# A minibinder against a PemK/MazF family toxin

A glutamine stands out at this site on the target, a PemK/MazF family toxin from a type II toxin-antitoxin system: it is a polar residue flanked by a leucine and two phenylalanines. The 84-residue starting minibinder meets this patch with three helices.

Target: MAEKSPKISPYVPNQQDIIYIDFNPSVGHEIRKRRPALVLSNQGYSRMTHLVVVAPITHAMNNSLRESGFLIRVNNDKIDGFVNPLQFFTYDFQSHHAEFVSVLDTPSFVRAKQTITDILN

Starting binder: GEEEEEDPADEFLRVLRSPDPTEEQLERAARRSQAAAVEGVPEELREDPAVRAVLRAQARILERAVRERAAELLRRARERARRQ

Folding the sequences together gives this model.
């Protein structure tokens, strides 16, 4: 289906999306780093605030971290890594150049939500 | 491990799952993780109620992870004492 509309709306992050986004540098560093992340916030929140809440996707973890039970493997040809549900970031998604990559498979997203929900009660 | 140049966002995970972290190491890593979450938020939005809710959730997650790890370490210390 090809709709020949004159304009395409800018991307607004949707919950369960995997995105690339420019992370702010850690203390003592000045250069943003572009990394994959899982979108946790709902799209309505993002549309209203221009903010997105994400959990970073980390790569090259050792075996003991992968077996810890907190990390959620990303089953995706485009991204190889693990969602870290213990760390959140809130960014303006336009100024941090959020770019859609894929949608995380639903079983993995349910596991990520359950992990966060269990921690928070 | 500790010999690798570490992504600051992953420091807490590394410390949390290291073999025998001290309470000070756990608490310091949690404080640094919370600071990174705060530093990510534009300054003018840090008092926004929704942003504050996310930052509070972050703090609770870190606190619980530290507490559960400390309980695990205490169990291991008790087991070691019993085997003597």

All structures and binding effects here are computed from modelled interfaces, not measured. Each trial mutates the best binder so far, called the reference, and is compared with it. Mutations are always in the binder, and the residues they contact are the target's.

## Trial 1: L13I, S33T, I61R

L13 in helix 1 touches target L71 and N84, S33 in helix 2 hydrogen-bonds to that glutamine, Q87, and I61 in helix 3 sits among L86, F88, I119 and L120. The computed result is much weaker binding. No reliable pose emerges; a charge in the hydrophobic pocket around position 61 is one plausible cause.

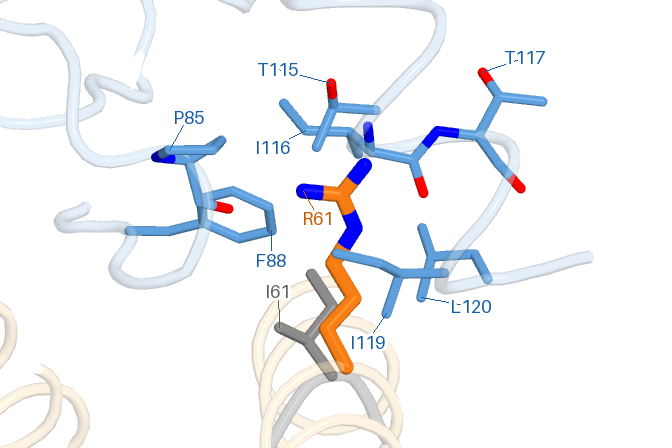
I61R overlaid on the reference pose near target F88, I119 and L120, with the old side chain gray, the new one orange and target residues blue. Dashes in these pictures mark polar contacts in a single prediction; a bond that most other predictions lack is treated as absent in the text.

## Trial 2: S33H, V54K, Q58N

S33 bonds to target Q87. In helix 3, V54 touches V53 and F88, while Q58 hydrogen-bonds to Q87 and the backbone of L86 and F88. The predicted outcome is a large loss. The binder cannot be placed confidently. Burying a lysine or shortening the glutamine's reach could each be costly.

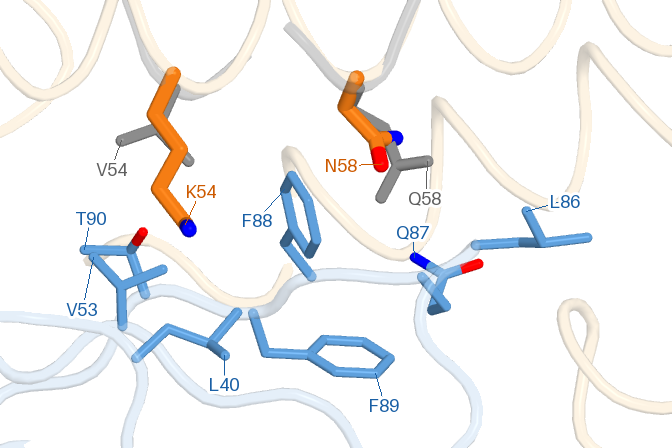
Q58N and V54K overlaid on the reference pose near target V53, L86, Q87 and F88.

## Trial 3: R17Q, A57G

R17 in helix 1 lies against target L65 and S68, and A57 in helix 3 against L120. Our model suggests that the pair hinders recognition. Q17 keeps only L65, G57 hardly reaches L120, and binder Q58 loses its bond to Q87. Glycine may also loosen the helix.

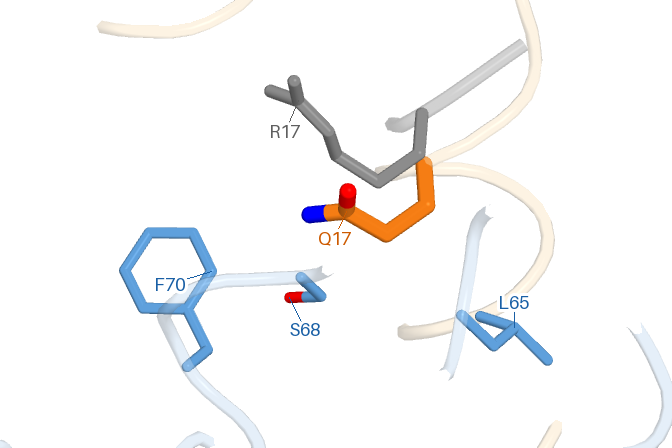
R17Q beside target L65, S68 and F70.

## Trial 4: L13F, L45V

L13 contacts target L71 and N84, and L45, in the loop before helix 3, contacts L51. These mutations are predicted to be highly detrimental. With no dependable pose, contacts cannot show which is responsible.

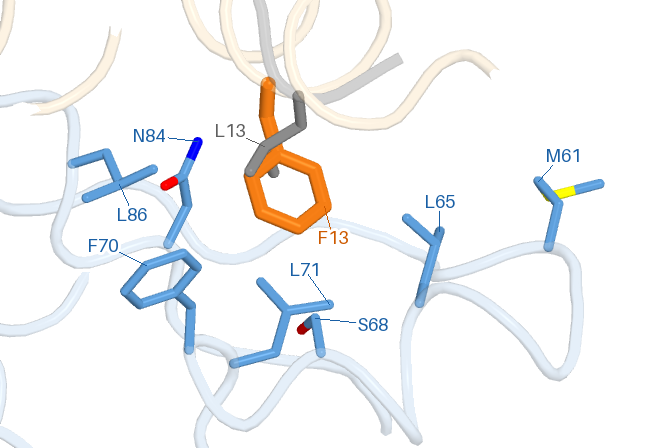
L13F among target L65, F70, L71 and N84.

## Trial 5: S33Y, R60T

S33 hydrogen-bonds to target Q87, while R60 in helix 3 grazes L120. I read the prediction as a large loss for binding. The pose is uncertain, though tyrosine may be too bulky for the serine's place.

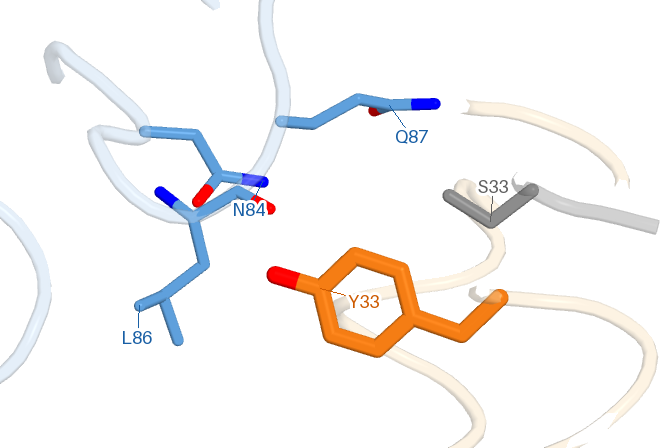
S33Y near target N84, L86 and Q87.

## Trial 6: D10A, I61F, L62H

D10 in helix 1 hydrogen-bonds to target T58, I61 fills the pocket beside F88, and its neighbor L62 brushes L86. Binding is computed to be far weaker. No convincing complex forms. Crowding by phenylalanine is possible, but the three effects cannot be separated.

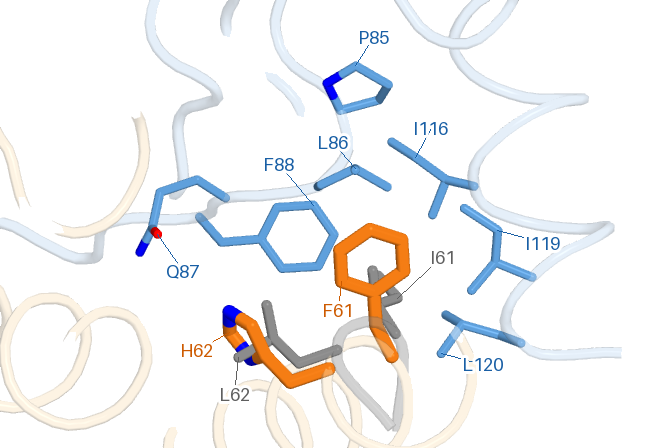
I61F and L62H overlaid on the reference pose near target L86, F88, I119 and L120.

## Trial 7: V54I, I61V, R64K

V54 and I61 both touch target F88, and R64 rests on I119 while bonding to the backbone of D118 and I119. Predicted engagement is essentially unchanged. I54 keeps the same partners, V61 loses L120, and K64 touches I119 without the bonds. This face seems to accept conservative replacements.

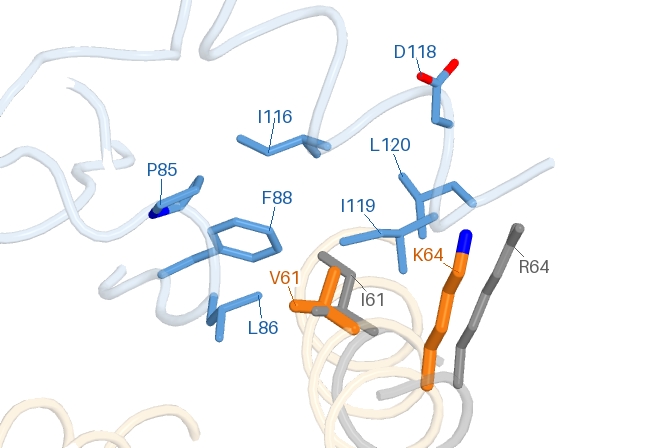
I61V and R64K near target L86, F88, D118 and I119.

## Trial 8: A9I, R17G, G40S

A9 in helix 1 touches target F89, R17 lies on L65 and S68, and the backbone of G40 in helix 2 bonds to N24. Our model suggests greatly enhanced recognition, and this becomes the reference.

I9 reaches target F23, R35, P56 and F89, plausibly filling space that alanine leaves empty. G17 bonds through its backbone to N62, and S40 bonds to the T90 backbone and touches Y91. Binder D10 trades its T58 bond for a salt bridge with K33, while target Q87 gains P8 and F12 as partners and loses its bond from Q58. No single mutation can take the credit.

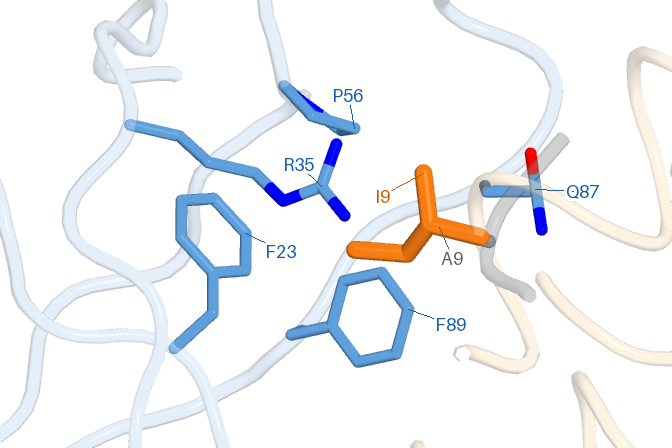
A9I among target F23, R35, P56 and F89.

## Trial 9: L13F, R32K, R64Y

L13 now touches target T58 and L65, R64 touches I119, and R32 in helix 2 has no steady partner. The set is predicted to be neutral. F13 spreads over A60, N63, L65 and L71, Y64 stays on I119, and K32 remains free. Binder P8 loses its Q87 bond, so gains and losses may cancel.

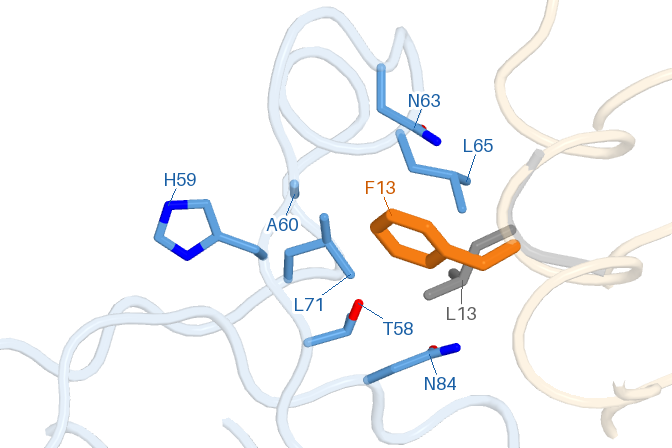
L13F near target A60, N63, L65 and L71.

## Trial 10: L45H, V54I

L45 rests on target L51, and V54 on V53 and F88. As I read the prediction, this is a gain, and both mutations enter the reference. Each keeps its partners, while binder V41 gains a backbone bond with T90 and A50 leaves target Y45. Since V54I also belongs to the neutral trial 7, a shift of the loop around H45 may matter, but that is not isolated.

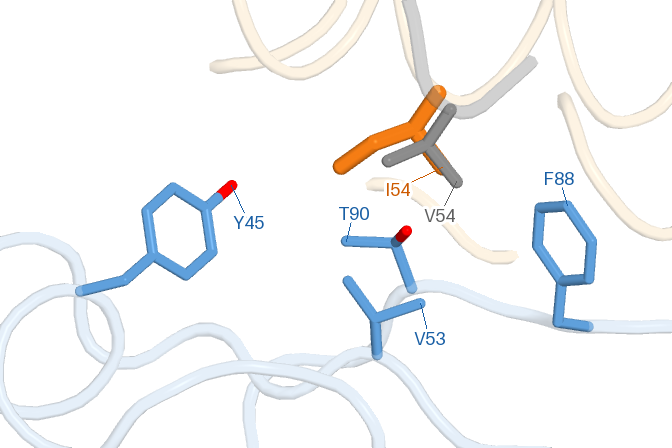
V54I beside target Y45, V53, F88 and T90.

## Trial 11: G17K, V51P, L62M

The G17 backbone bonds to target N62. In helix 3, V51 skims Y45 and L51, and L62 skims L86 and Q87. The calculation gives weaker binding. K17 reaches S64, L65 and F70, and M62 settles on L86, but binder L16 loses L65 and P8 loses its Q87 bond. P51 stays peripheral and could distort the helix.

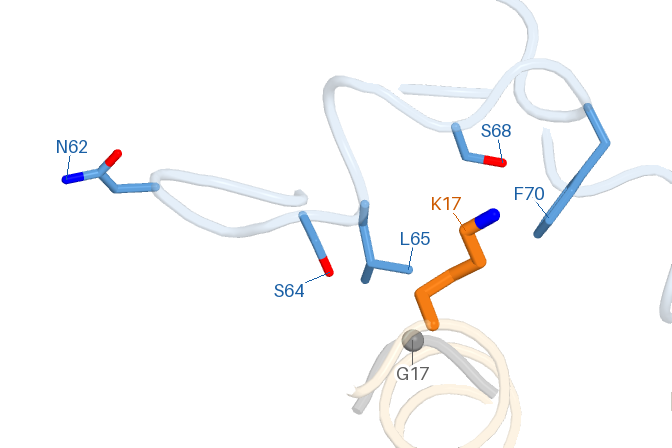
G17K near target N62, S64, L65 and F70.

## Trial 12: A37I, S40Q, Q58W

A37 and S40 in helix 2 touch target F89, S40 bonds to the T90 backbone, and Q58 to that of L86 and F88. The modelled outcome is a severe loss of engagement. No trustworthy pose results, perhaps because three larger side chains crowd a close-fitting surface.

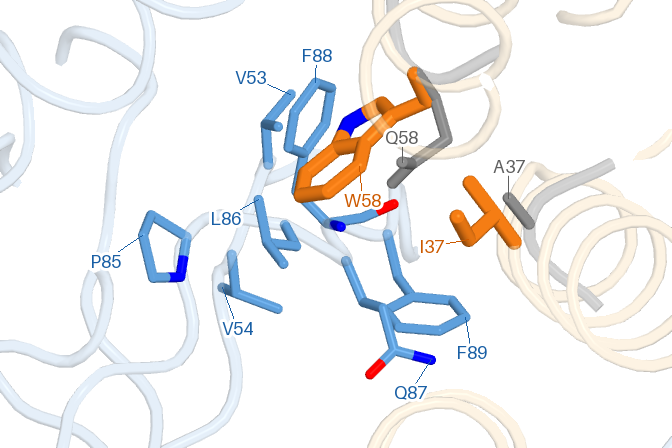
Q58W and A37I overlaid on the reference pose near target L86, Q87, F88 and F89.

## Trial 13: R60V, R64M

R60 and R64 lie on target L120 and I119 respectively, each bonding to its partner's backbone. Our model suggests that recognition is unaffected. V60 and M64 keep the packing without the hydrogen bonds, so nonpolar contact appears sufficient here.

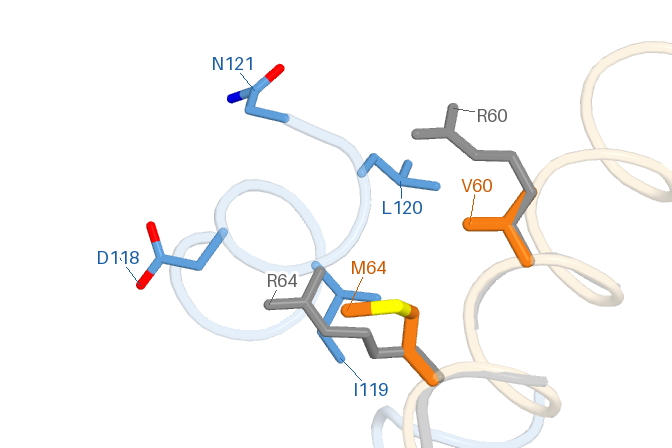
R64M and R60V beside target I119 and L120.

## Trial 14: S18I, A35F, I54F

Loop residue S18 lightly touches target N62, A35 in helix 2 brushes V27, and I54 sits on V53 and F88. The combination is predicted to be detrimental. I18 and F35 find no steady partner, F54 exchanges F88 for Y45, and binder V41 loses T90. The ring at 54 may be too large to seat properly.

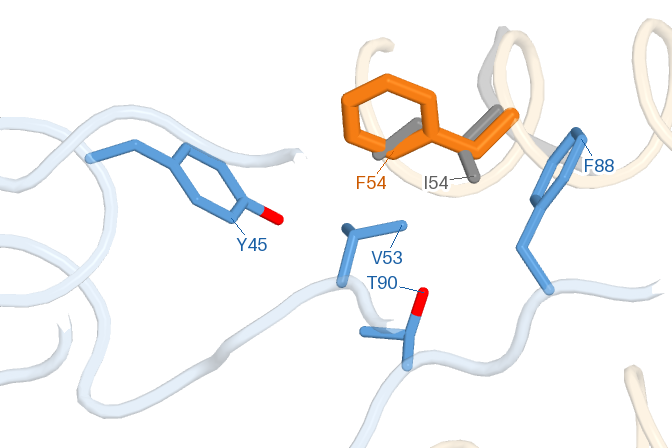
I54F among target Y45, V53, F88 and T90.

## Trial 15: A36L, Q58E, R60H

A36 in helix 2 just reaches target F89, Q58 bonds to the L86 and F88 backbone, and R60 to that of L120. I take the prediction as a non-event for binding. L36 packs against P25 and F89, E58 retains the F88 bond, and H60 still touches L120. Binder D7 and P8 lose contacts, possibly offsetting the added packing.

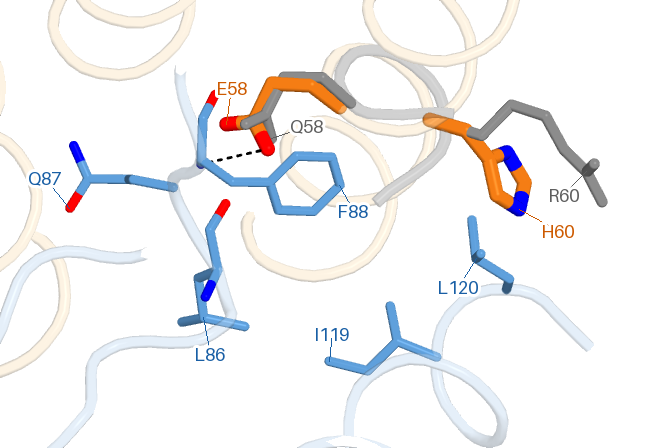
Q58E and R60H near target L86, Q87, F88 and L120.

## Trial 16: I61V, E68I, E72Q

I61 occupies the pocket of target L86, F88, I119 and L120, while E68 and E72, farther along helix 3, have no steady contacts. Binding is computed to be tighter, making this the reference.

V61 keeps the pocket, I68 meets target F70, and Q72 bonds to the S68 backbone. Binder A65 and R69 gain L86 and S64 respectively, although V41 and R60 lose hydrogen bonds. With I61V also part of a neutral set earlier, the longer contact surface is the likelier explanation.

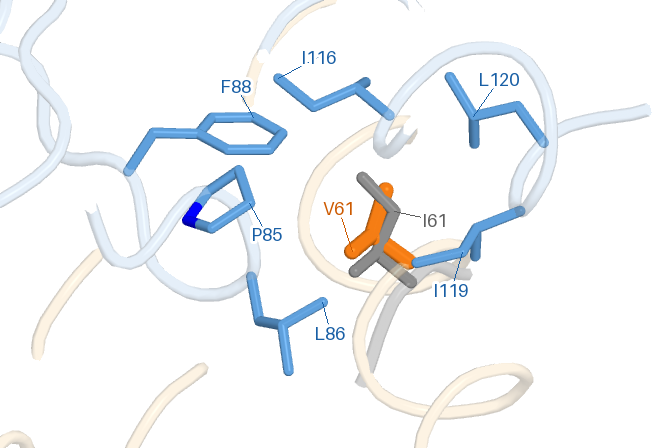
I61V among target L86, F88, I119 and L120.

## Trial 17: A37G, Q58M

A37 touches target F89, and Q58 hydrogen-bonds to the L86 and F88 backbone. The predicted effect on engagement is a loss. G37 scarcely reaches F89, and M58 lies against Q87 and F88 without those bonds. Leaving backbone groups unpaired could be part of the cost.

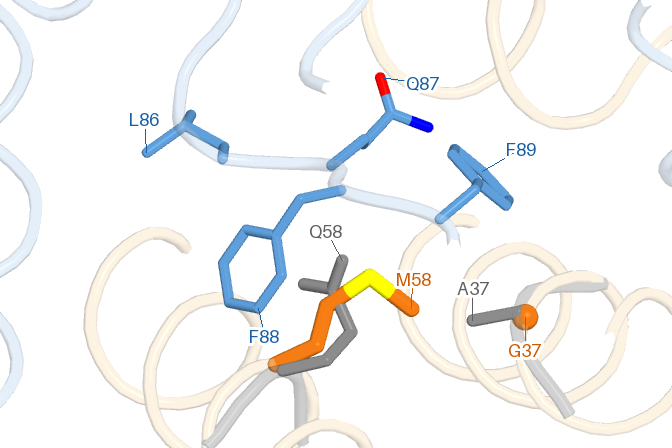
Q58M and A37G beside target L86, Q87, F88 and F89.

## Trial 18: I9Y, D10E, L16V

In helix 1, I9 contacts target F23, R35, P56 and F89, D10 forms salt bridges with K33 and R35, and L16 covers L65 and F70. Our model suggests poorer recognition. Y9 swaps F23 for Q87, E10 keeps only R35, and V16 retains its partners. The longer side chains at 9 and 10 may displace the helix.

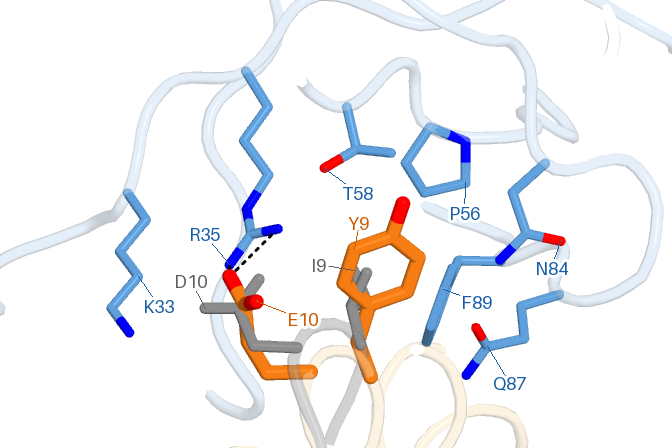
I9Y and D10E near target K33, R35, P56 and F89.

## Trial 19: F12L, E39D, A57N

F12 in helix 1 lies on target L86 and Q87, E39 in helix 2 grazes N24 and V27, and A57 touches F88. Applied to this binder, the set is predicted to harm binding. D39 bonds to N24 and N57 adds L120, but L12 loses L86, and binder L16 and A37 lose their packing. The lost hydrophobic contact probably outweighs the additions.

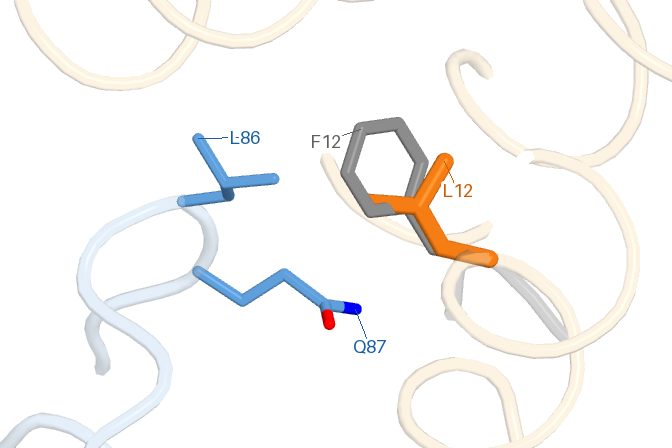
F12L beside target L86 and Q87.

## The final design

The best design comes from trial 16 and carries A9I, R17G, G40S, L45H, V54I, I61V, E68I and E72Q. It is predicted to bind far better than the start, with a confidently modelled interface.

Final binder: GEEEEEDPIDEFLRVLGSPDPTEEQLERAARRSQAAAVESVPEEHREDPAVRAILRAQARVLERAVRIRAAQLLRRARERARRQ

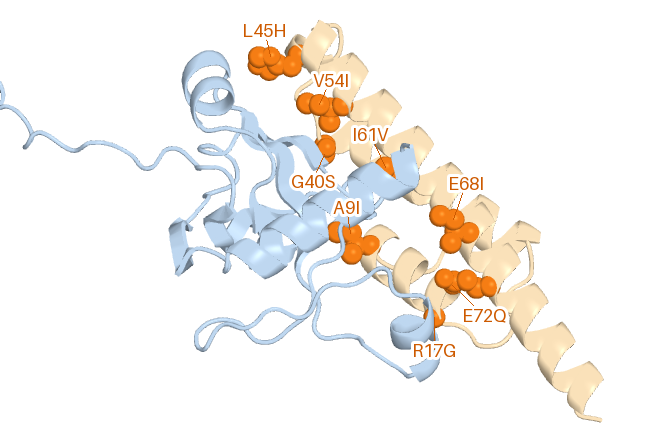
The whole final complex, with the target pale blue, the binder pale orange and side chains that differ from the start as orange spheres.

## What this target wants

The predictions favor a binder that surrounds target L86 to F89 with medium-sized aliphatic side chains: isoleucine at binder position 9 against F23, P56 and F89, and valine or isoleucine at 54 and 61 around F88. Binder F12, L13, L16 and I68 extend this cover across target L86, L65 and F70.

Favored polar contacts run from binder Q58 to the target's L86 and F88 backbone, S33 to Q87, S40 to the T90 backbone, Q72 to the S68 backbone, and D10 to K33 and R35. Glutamate at 58 appears tolerated, and positions 60 and 64 accept varied side chains. The best model also keeps G17 and A37 small and has histidine at 45.

Because every mutation is tested in company, the cautions are inferences. The predictions disfavor positive charges or aromatic rings at 54 and 61, replacing S33, bulk at 37 and 40, and a side chain at 58 that cannot hydrogen-bond to the target backbone.